# Side-chain replacements in a minibinder against a Piscirickettsia salmonis esterase

The surface that the binder covered on the Piscirickettsia salmonis esterase was largely helical, with leucine and alanine side chains bordered by tyrosines, polar and charged residues, and short stretches of loop. The 86-residue minibinder met it mainly through its first and fourth helices. All structures and binding effects described here were computed, and none has been tested by experiment.

Target sequence: MRRICYIHGFNSGPESAKAQLVKNYFQGKTEVMLPRLALAPELAIAQLLALCGRDGNELVLIGSSLGGFYALYLAEYYQCPAVLVNPLINPKKYQQGMVGTHINPYNSKKIIVTEKAVIQSFDYICPEVKESKRYLVLLTKDDEVLDYRDALALFASESCYVSVAGGHAFTDFADWLPKIEQHLQLWD

Starting binder sequence: MSKKEKSKKEVLEIAEELVEVIMENFKDFFNKGGEEAKKGFKSFIKKKLEEQSPLDENNDVDWKGFARIMAESSIEFMDKLRKKLS

Each mutant was built on the current lead, initially the starting binder, and compared with it.

## Ala71 to Gln

Binder Ala71, in helix 4, rested against target Leu49 and Ala50. Its replacement by Gln was computed to be positive for binding, and the mutant became the current lead. Gln71 still touched target Leu49 and formed hydrogen bonds to target Tyr78 and the backbone of Leu49 and Gly53. The longer amide side chain probably helped by reaching polar groups inaccessible to a methyl group. Nearby, the salt bridge to target Arg54 passed from binder Asp79 to Glu72.

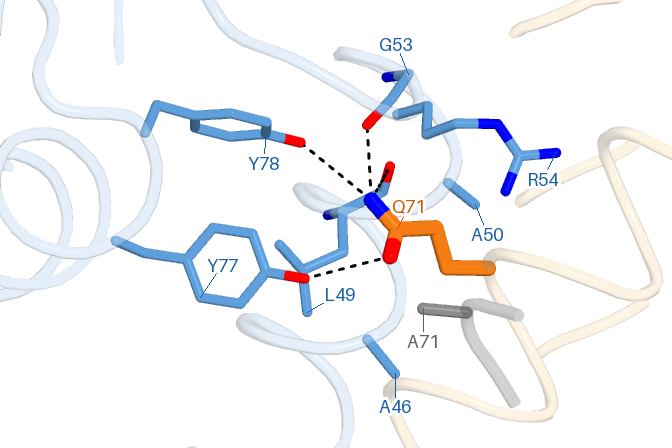
Ala71 to Gln, with the old side chain gray, the new one orange, and target residues including Leu49, Gly53 and Tyr78 blue. Throughout, dashed lines are the polar contacts of just the one model drawn; the description keeps to bonds found in a majority of the models.

## Phe66 to Trp

Binder Phe66, in helix 4, lay against target Ala46. The binder bearing Trp here was predicted to stick far worse than the current lead. Trp66 kept that contact, but the binder shifted, and its Leu18, Val21 and Ile22 parted from target Ala46, Gln47 and Ala50, respectively. The larger ring may have been impossible to accommodate without displacing helix 1.

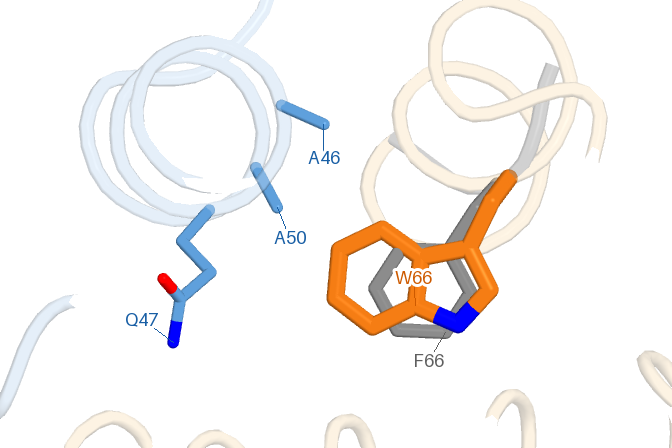
Phe66 to Trp near target Ala46, Gln47 and Ala50, with the old binder superimposed on the new pose.

## Glu17 to Val and Arg68 to Trp

Binder Glu17, in helix 1, grazed target Leu43, while binder Arg68, in helix 4, had no consistent partner on the target. In this mutant, the predicted interaction was greatly weakened. The binder could not be placed reliably, leaving no contacts to explain the loss or assign it to either replacement.

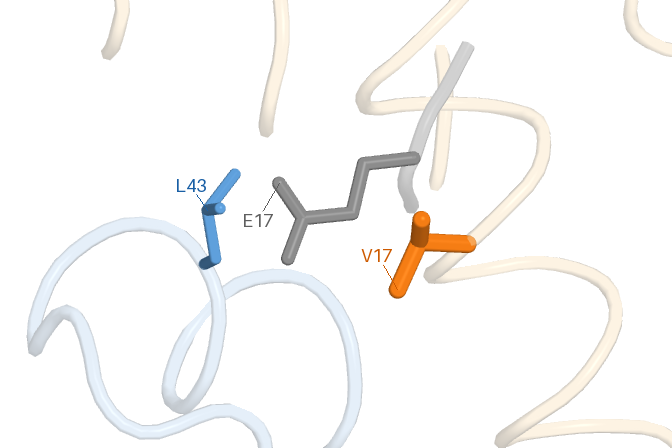
Glu17 to Val beside target Leu43.

## Asn25 to Leu and Arg68 to Ala

Binder Asn25, in helix 1, touched target Pro35 and hydrogen-bonded to target Gln47, whereas binder Arg68 made no lasting contact. Against the current lead, the pair of replacements was computed to be strongly negative for binding. No dependable arrangement of the complex emerged. The inability of a leucine side chain to hydrogen-bond may have mattered, although the two replacements were not separated.

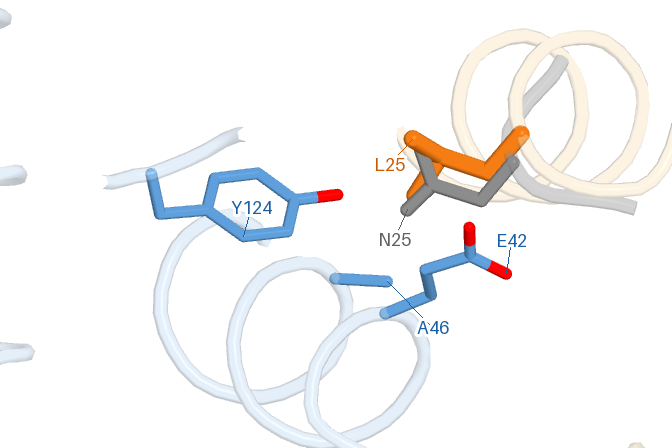
Asn25 to Leu, with target Glu42, Ala46 and Tyr124 drawn and the old binder superimposed on the new pose.

## Leu18 to Tyr and Ile75 to His

Binder Leu18, in helix 1, met target Ala46 and Gln47, and binder Ile75, in helix 4, met target Gly53 and Arg54. The binder bearing both replacements was expected to hold the target far less well than the current lead. Its position was too uncertain for contacts to be assigned. Either polar ring could have fitted poorly where an aliphatic side chain had been.

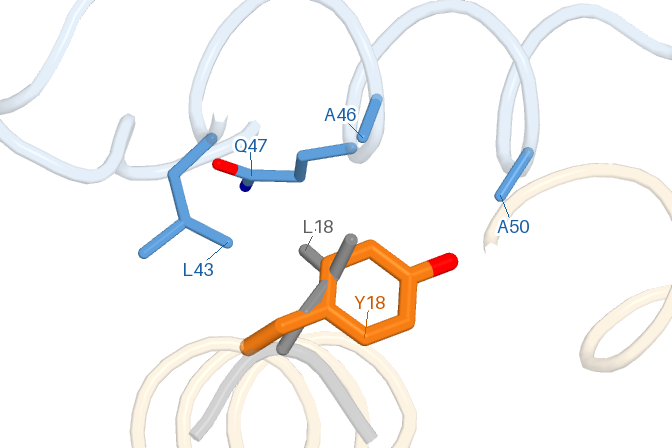
Leu18 to Tyr among target Leu43, Ala46, Gln47 and Ala50.

## Ile14 to Ala

Binder Ile14, in helix 1, leaned on target Leu43. In the Ala14 mutant, the modeled interaction was greatly strengthened, and the replacement was carried forward. Ala14 only brushed target Leu43, but binder Glu17 and Phe66 now settled against that residue. Removing bulk plausibly let the surrounding side chains close around the leucine.

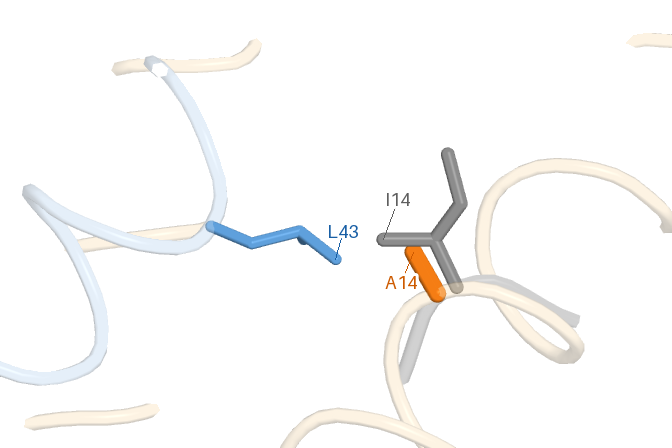
Ile14 to Ala beside target Leu43.

## Ala67 to Ile

Binder Ala67, in helix 4, faced target Ala46. Relative to the current lead, Ile was computed to be negative for binding. It reached target Glu42, Ile45 and Tyr124 as well as Ala46, but its neighbors suffered: binder Lys64 left target Tyr124, binder Phe66 left target Ala46, and binder Gln71 lost its hydrogen bond to target Leu49. Branching close to the backbone may have disturbed the seating of helix 4.

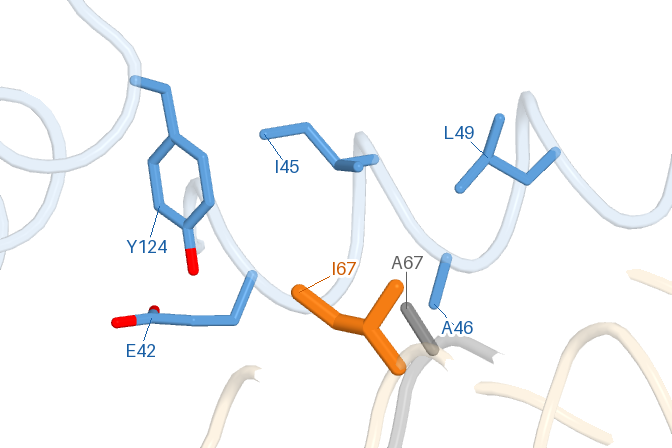
Ala67 to Ile among target Glu42, Ile45, Ala46 and Tyr124.

## Glu17 to Trp

Binder Glu17 now lay against target Leu43. The binder bearing Trp was predicted to stick about as well as the current lead, which was retained. Trp17 covered target Ala38, Leu43 and Gln47, but binder Glu10 lost its salt bridge to target Lys116, and binder Asn25 its hydrogen bond to target Gln47. Added packing and lost polar contacts perhaps canceled out.

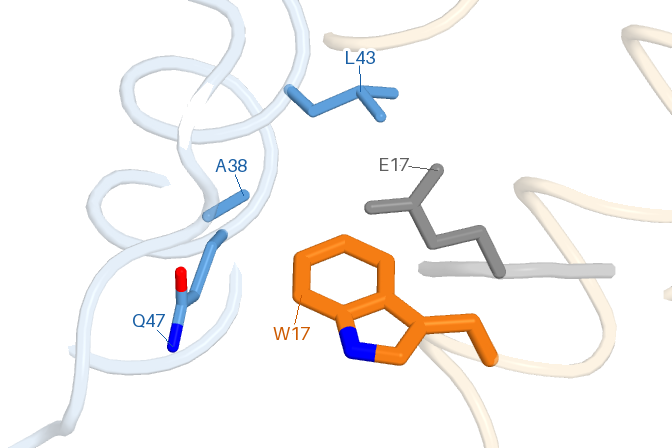
Trp in place of Glu17, with target Ala38, Leu43 and Gln47.

## Ile22 to Val

Binder Ile22, in helix 1, covered target Ala50. In the Val22 mutant, the predicted interaction was weakened. Valine, one carbon smaller, scarcely reached that alanine, and the hydrogen bond from binder Asn25 to target Gln47 disappeared. Isoleucine's extra length probably filled the space above the small target residue.

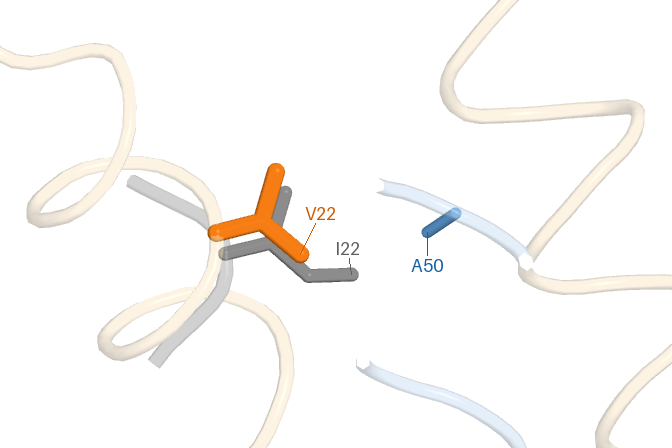
Ile22 to Val opposite target Ala50.

## Ala67 to Val

The methyl group of binder Ala67 sat against target Ala46. Val in its place was computed to be strongly negative for binding compared with the current lead. It gained no new partner, while binder Ile22, Lys64 and Phe66 lost target Ala50, Tyr124 and Ala46, respectively. Valine may have imposed the same awkward branching as isoleucine without the compensating reach.

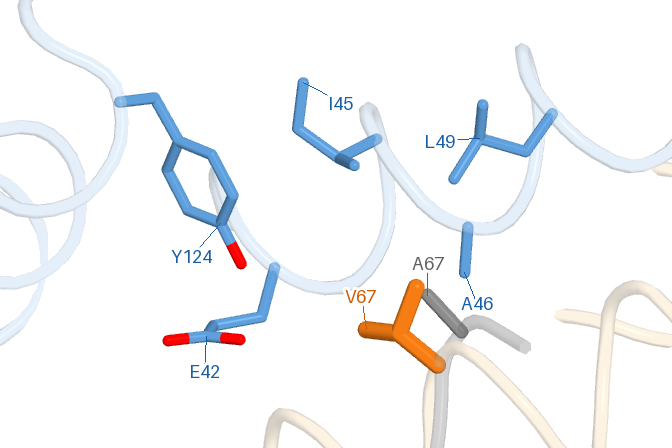
Ala67 to Val among target Glu42, Ile45, Ala46 and Tyr124.

## Val21 to Ile and Asn25 to Asp

In binder helix 1, Val21 touched target Gln47 and Asn25 hydrogen-bonded to it. The binder bearing both replacements was predicted to stick better than the current lead and took its place. Ile21 extended to target Ala38 while retaining Gln47, and Asp25 kept the hydrogen bond. Wider nonpolar coverage, a charged acceptor for the glutamine amide, or both could have accounted for the gain.

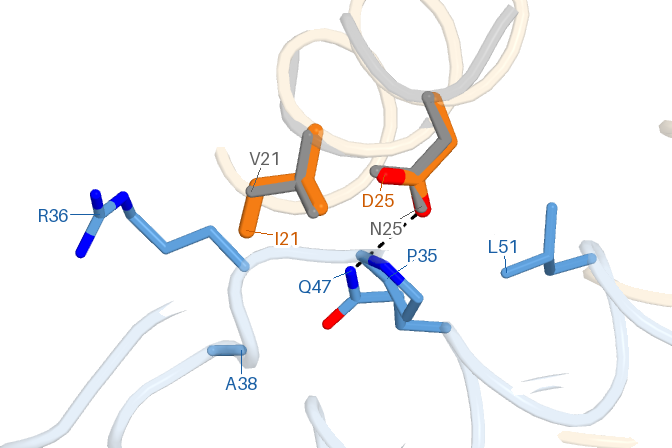
Val21 to Ile and Asn25 to Asp near target Pro35, Ala38, Gln47 and Leu51.

## Phe66 to Ile and Ala67 to Gln

Binder Phe66 contacted target Leu43 and Ala46, sharing the latter with binder Ala67. In the double mutant, the modeled interaction was roughly preserved, and the current lead stayed. Ile66 made no consistent contact, whereas Gln67 hydrogen-bonded to target Glu42 and Tyr124 and rested on Ile45 and Ala46. Glutamine, unbranched near the backbone, may have offset the loss of the aromatic ring.

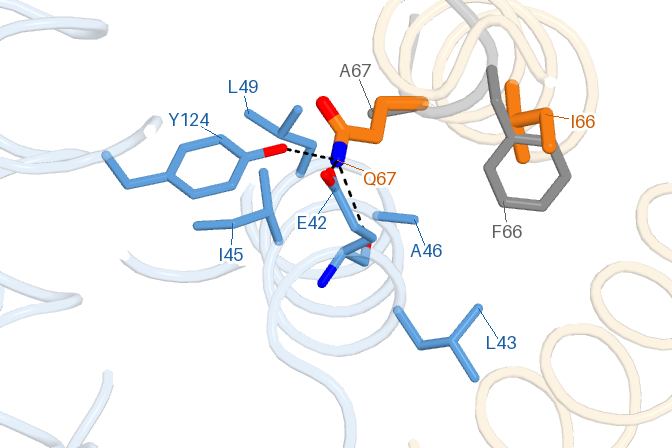
Phe66 to Ile and Ala67 to Gln near target Glu42, Leu43, Ala46 and Tyr124.

## Glu72 to Asp

Binder Glu72, in helix 4, lay along target Arg54 and formed a salt bridge with it. Shortening it to Asp was computed to be essentially flat for binding, and the replacement was not kept. Asp72 lost the packing but retained the salt bridge, suggesting that charge mattered more than length.

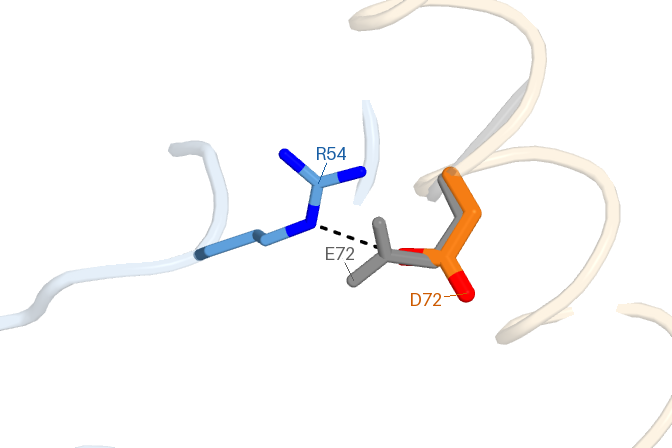
Glu72 to Asp beside target Arg54.

## Ile22 to Lys

Binder Ile22 made a nonpolar contact with target Ala50. The binder bearing Lys was expected to adhere far worse than the current lead. Lys22 hydrogen-bonded to that alanine's backbone, but binder Lys64 lost target Asp123 and Tyr124, and binder Phe66 lost target Leu43. The new bond probably could not repay the lost packing and the cost of shielding a charge from water.

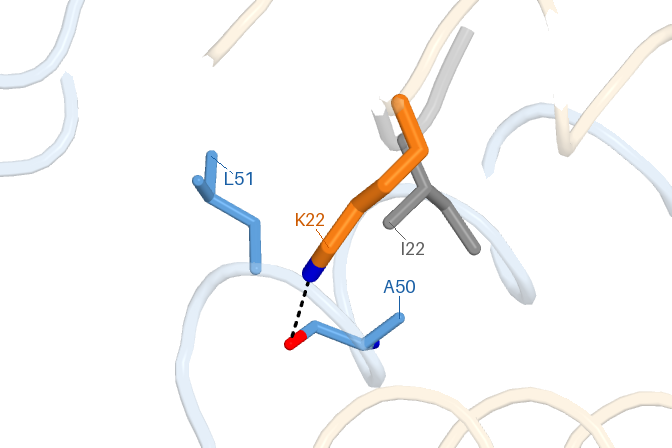
Ile22 to Lys near target Ala50 and Leu51.

## Asp25 to Ile and Phe26 to Met

Binder Asp25 hydrogen-bonded to target Gln47, and binder Phe26, in the following loop, touched target Leu51. In this mutant, the predicted interaction was greatly weakened. Both new side chains met target Leu51, and Ile25 also reached target Pro35, but the hydrogen bond was gone. Its loss was a plausible cause, consistent with the Leu25 mutant, although neither mutant isolated position 25.

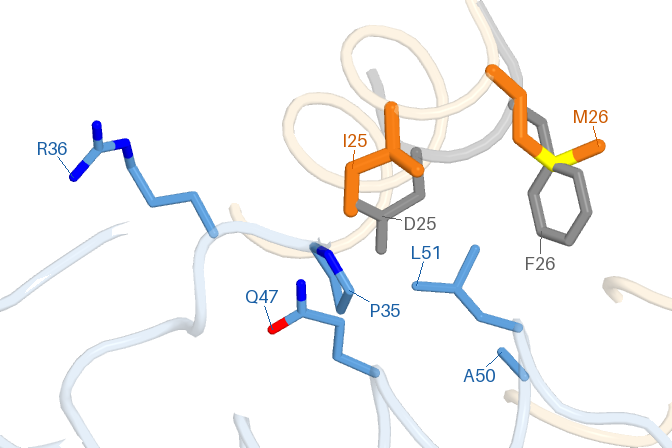
Asp25 to Ile and Phe26 to Met near target Pro35, Gln47 and Leu51.

## Ile14 to Ala, Val21 to Ile, Asn25 to Asp and Ala71 to Gln combined

The best design overall carried these four replacements. Its interface was modeled with confidence, and it was predicted to bind far better than the starting binder.

Final binder sequence: MSKKEKSKKEVLEAAEELVEIIMEDFKDFFNKGGEEAKKGFKSFIKKKLEEQSPLDENNDVDWKGFARIMQESSIEFMDKLRKKLS

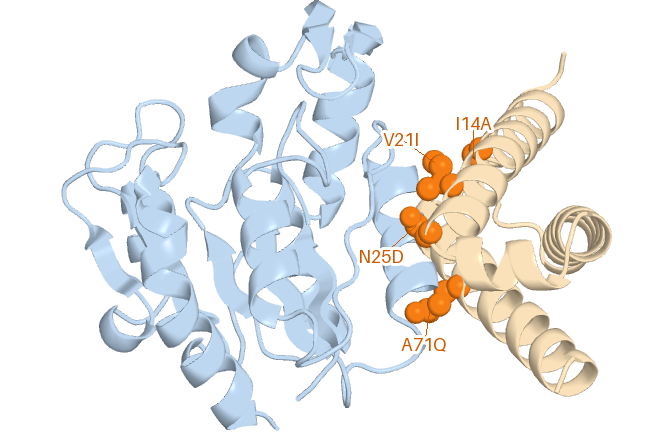
The final complex, with the target pale blue, the binder pale orange and the replaced side chains as orange spheres.

On binder helix 1, the predictions favored a small residue at 14 beside target Leu43, and aliphatic side chains at 18, 21 and 22 over target Ala38, Ala46, Gln47 and Ala50. They also appeared to favor a hydrogen-bonding partner for target Gln47 at 25. On helix 4, they favored glutamine at 71, which in the final model reached target Tyr77, Tyr78 and nearby backbone, and accepted either acidic residue at 72 opposite target Arg54. Binder Phe66 and Ala67 suited the surface around target Ala46, with the Ile66 and Gln67 pair an approximate equal. The predictions argued against tryptophan at 66, valine or isoleucine at 67, a shorter or positively charged residue at 22 and, less certainly, a nonpolar residue at 25.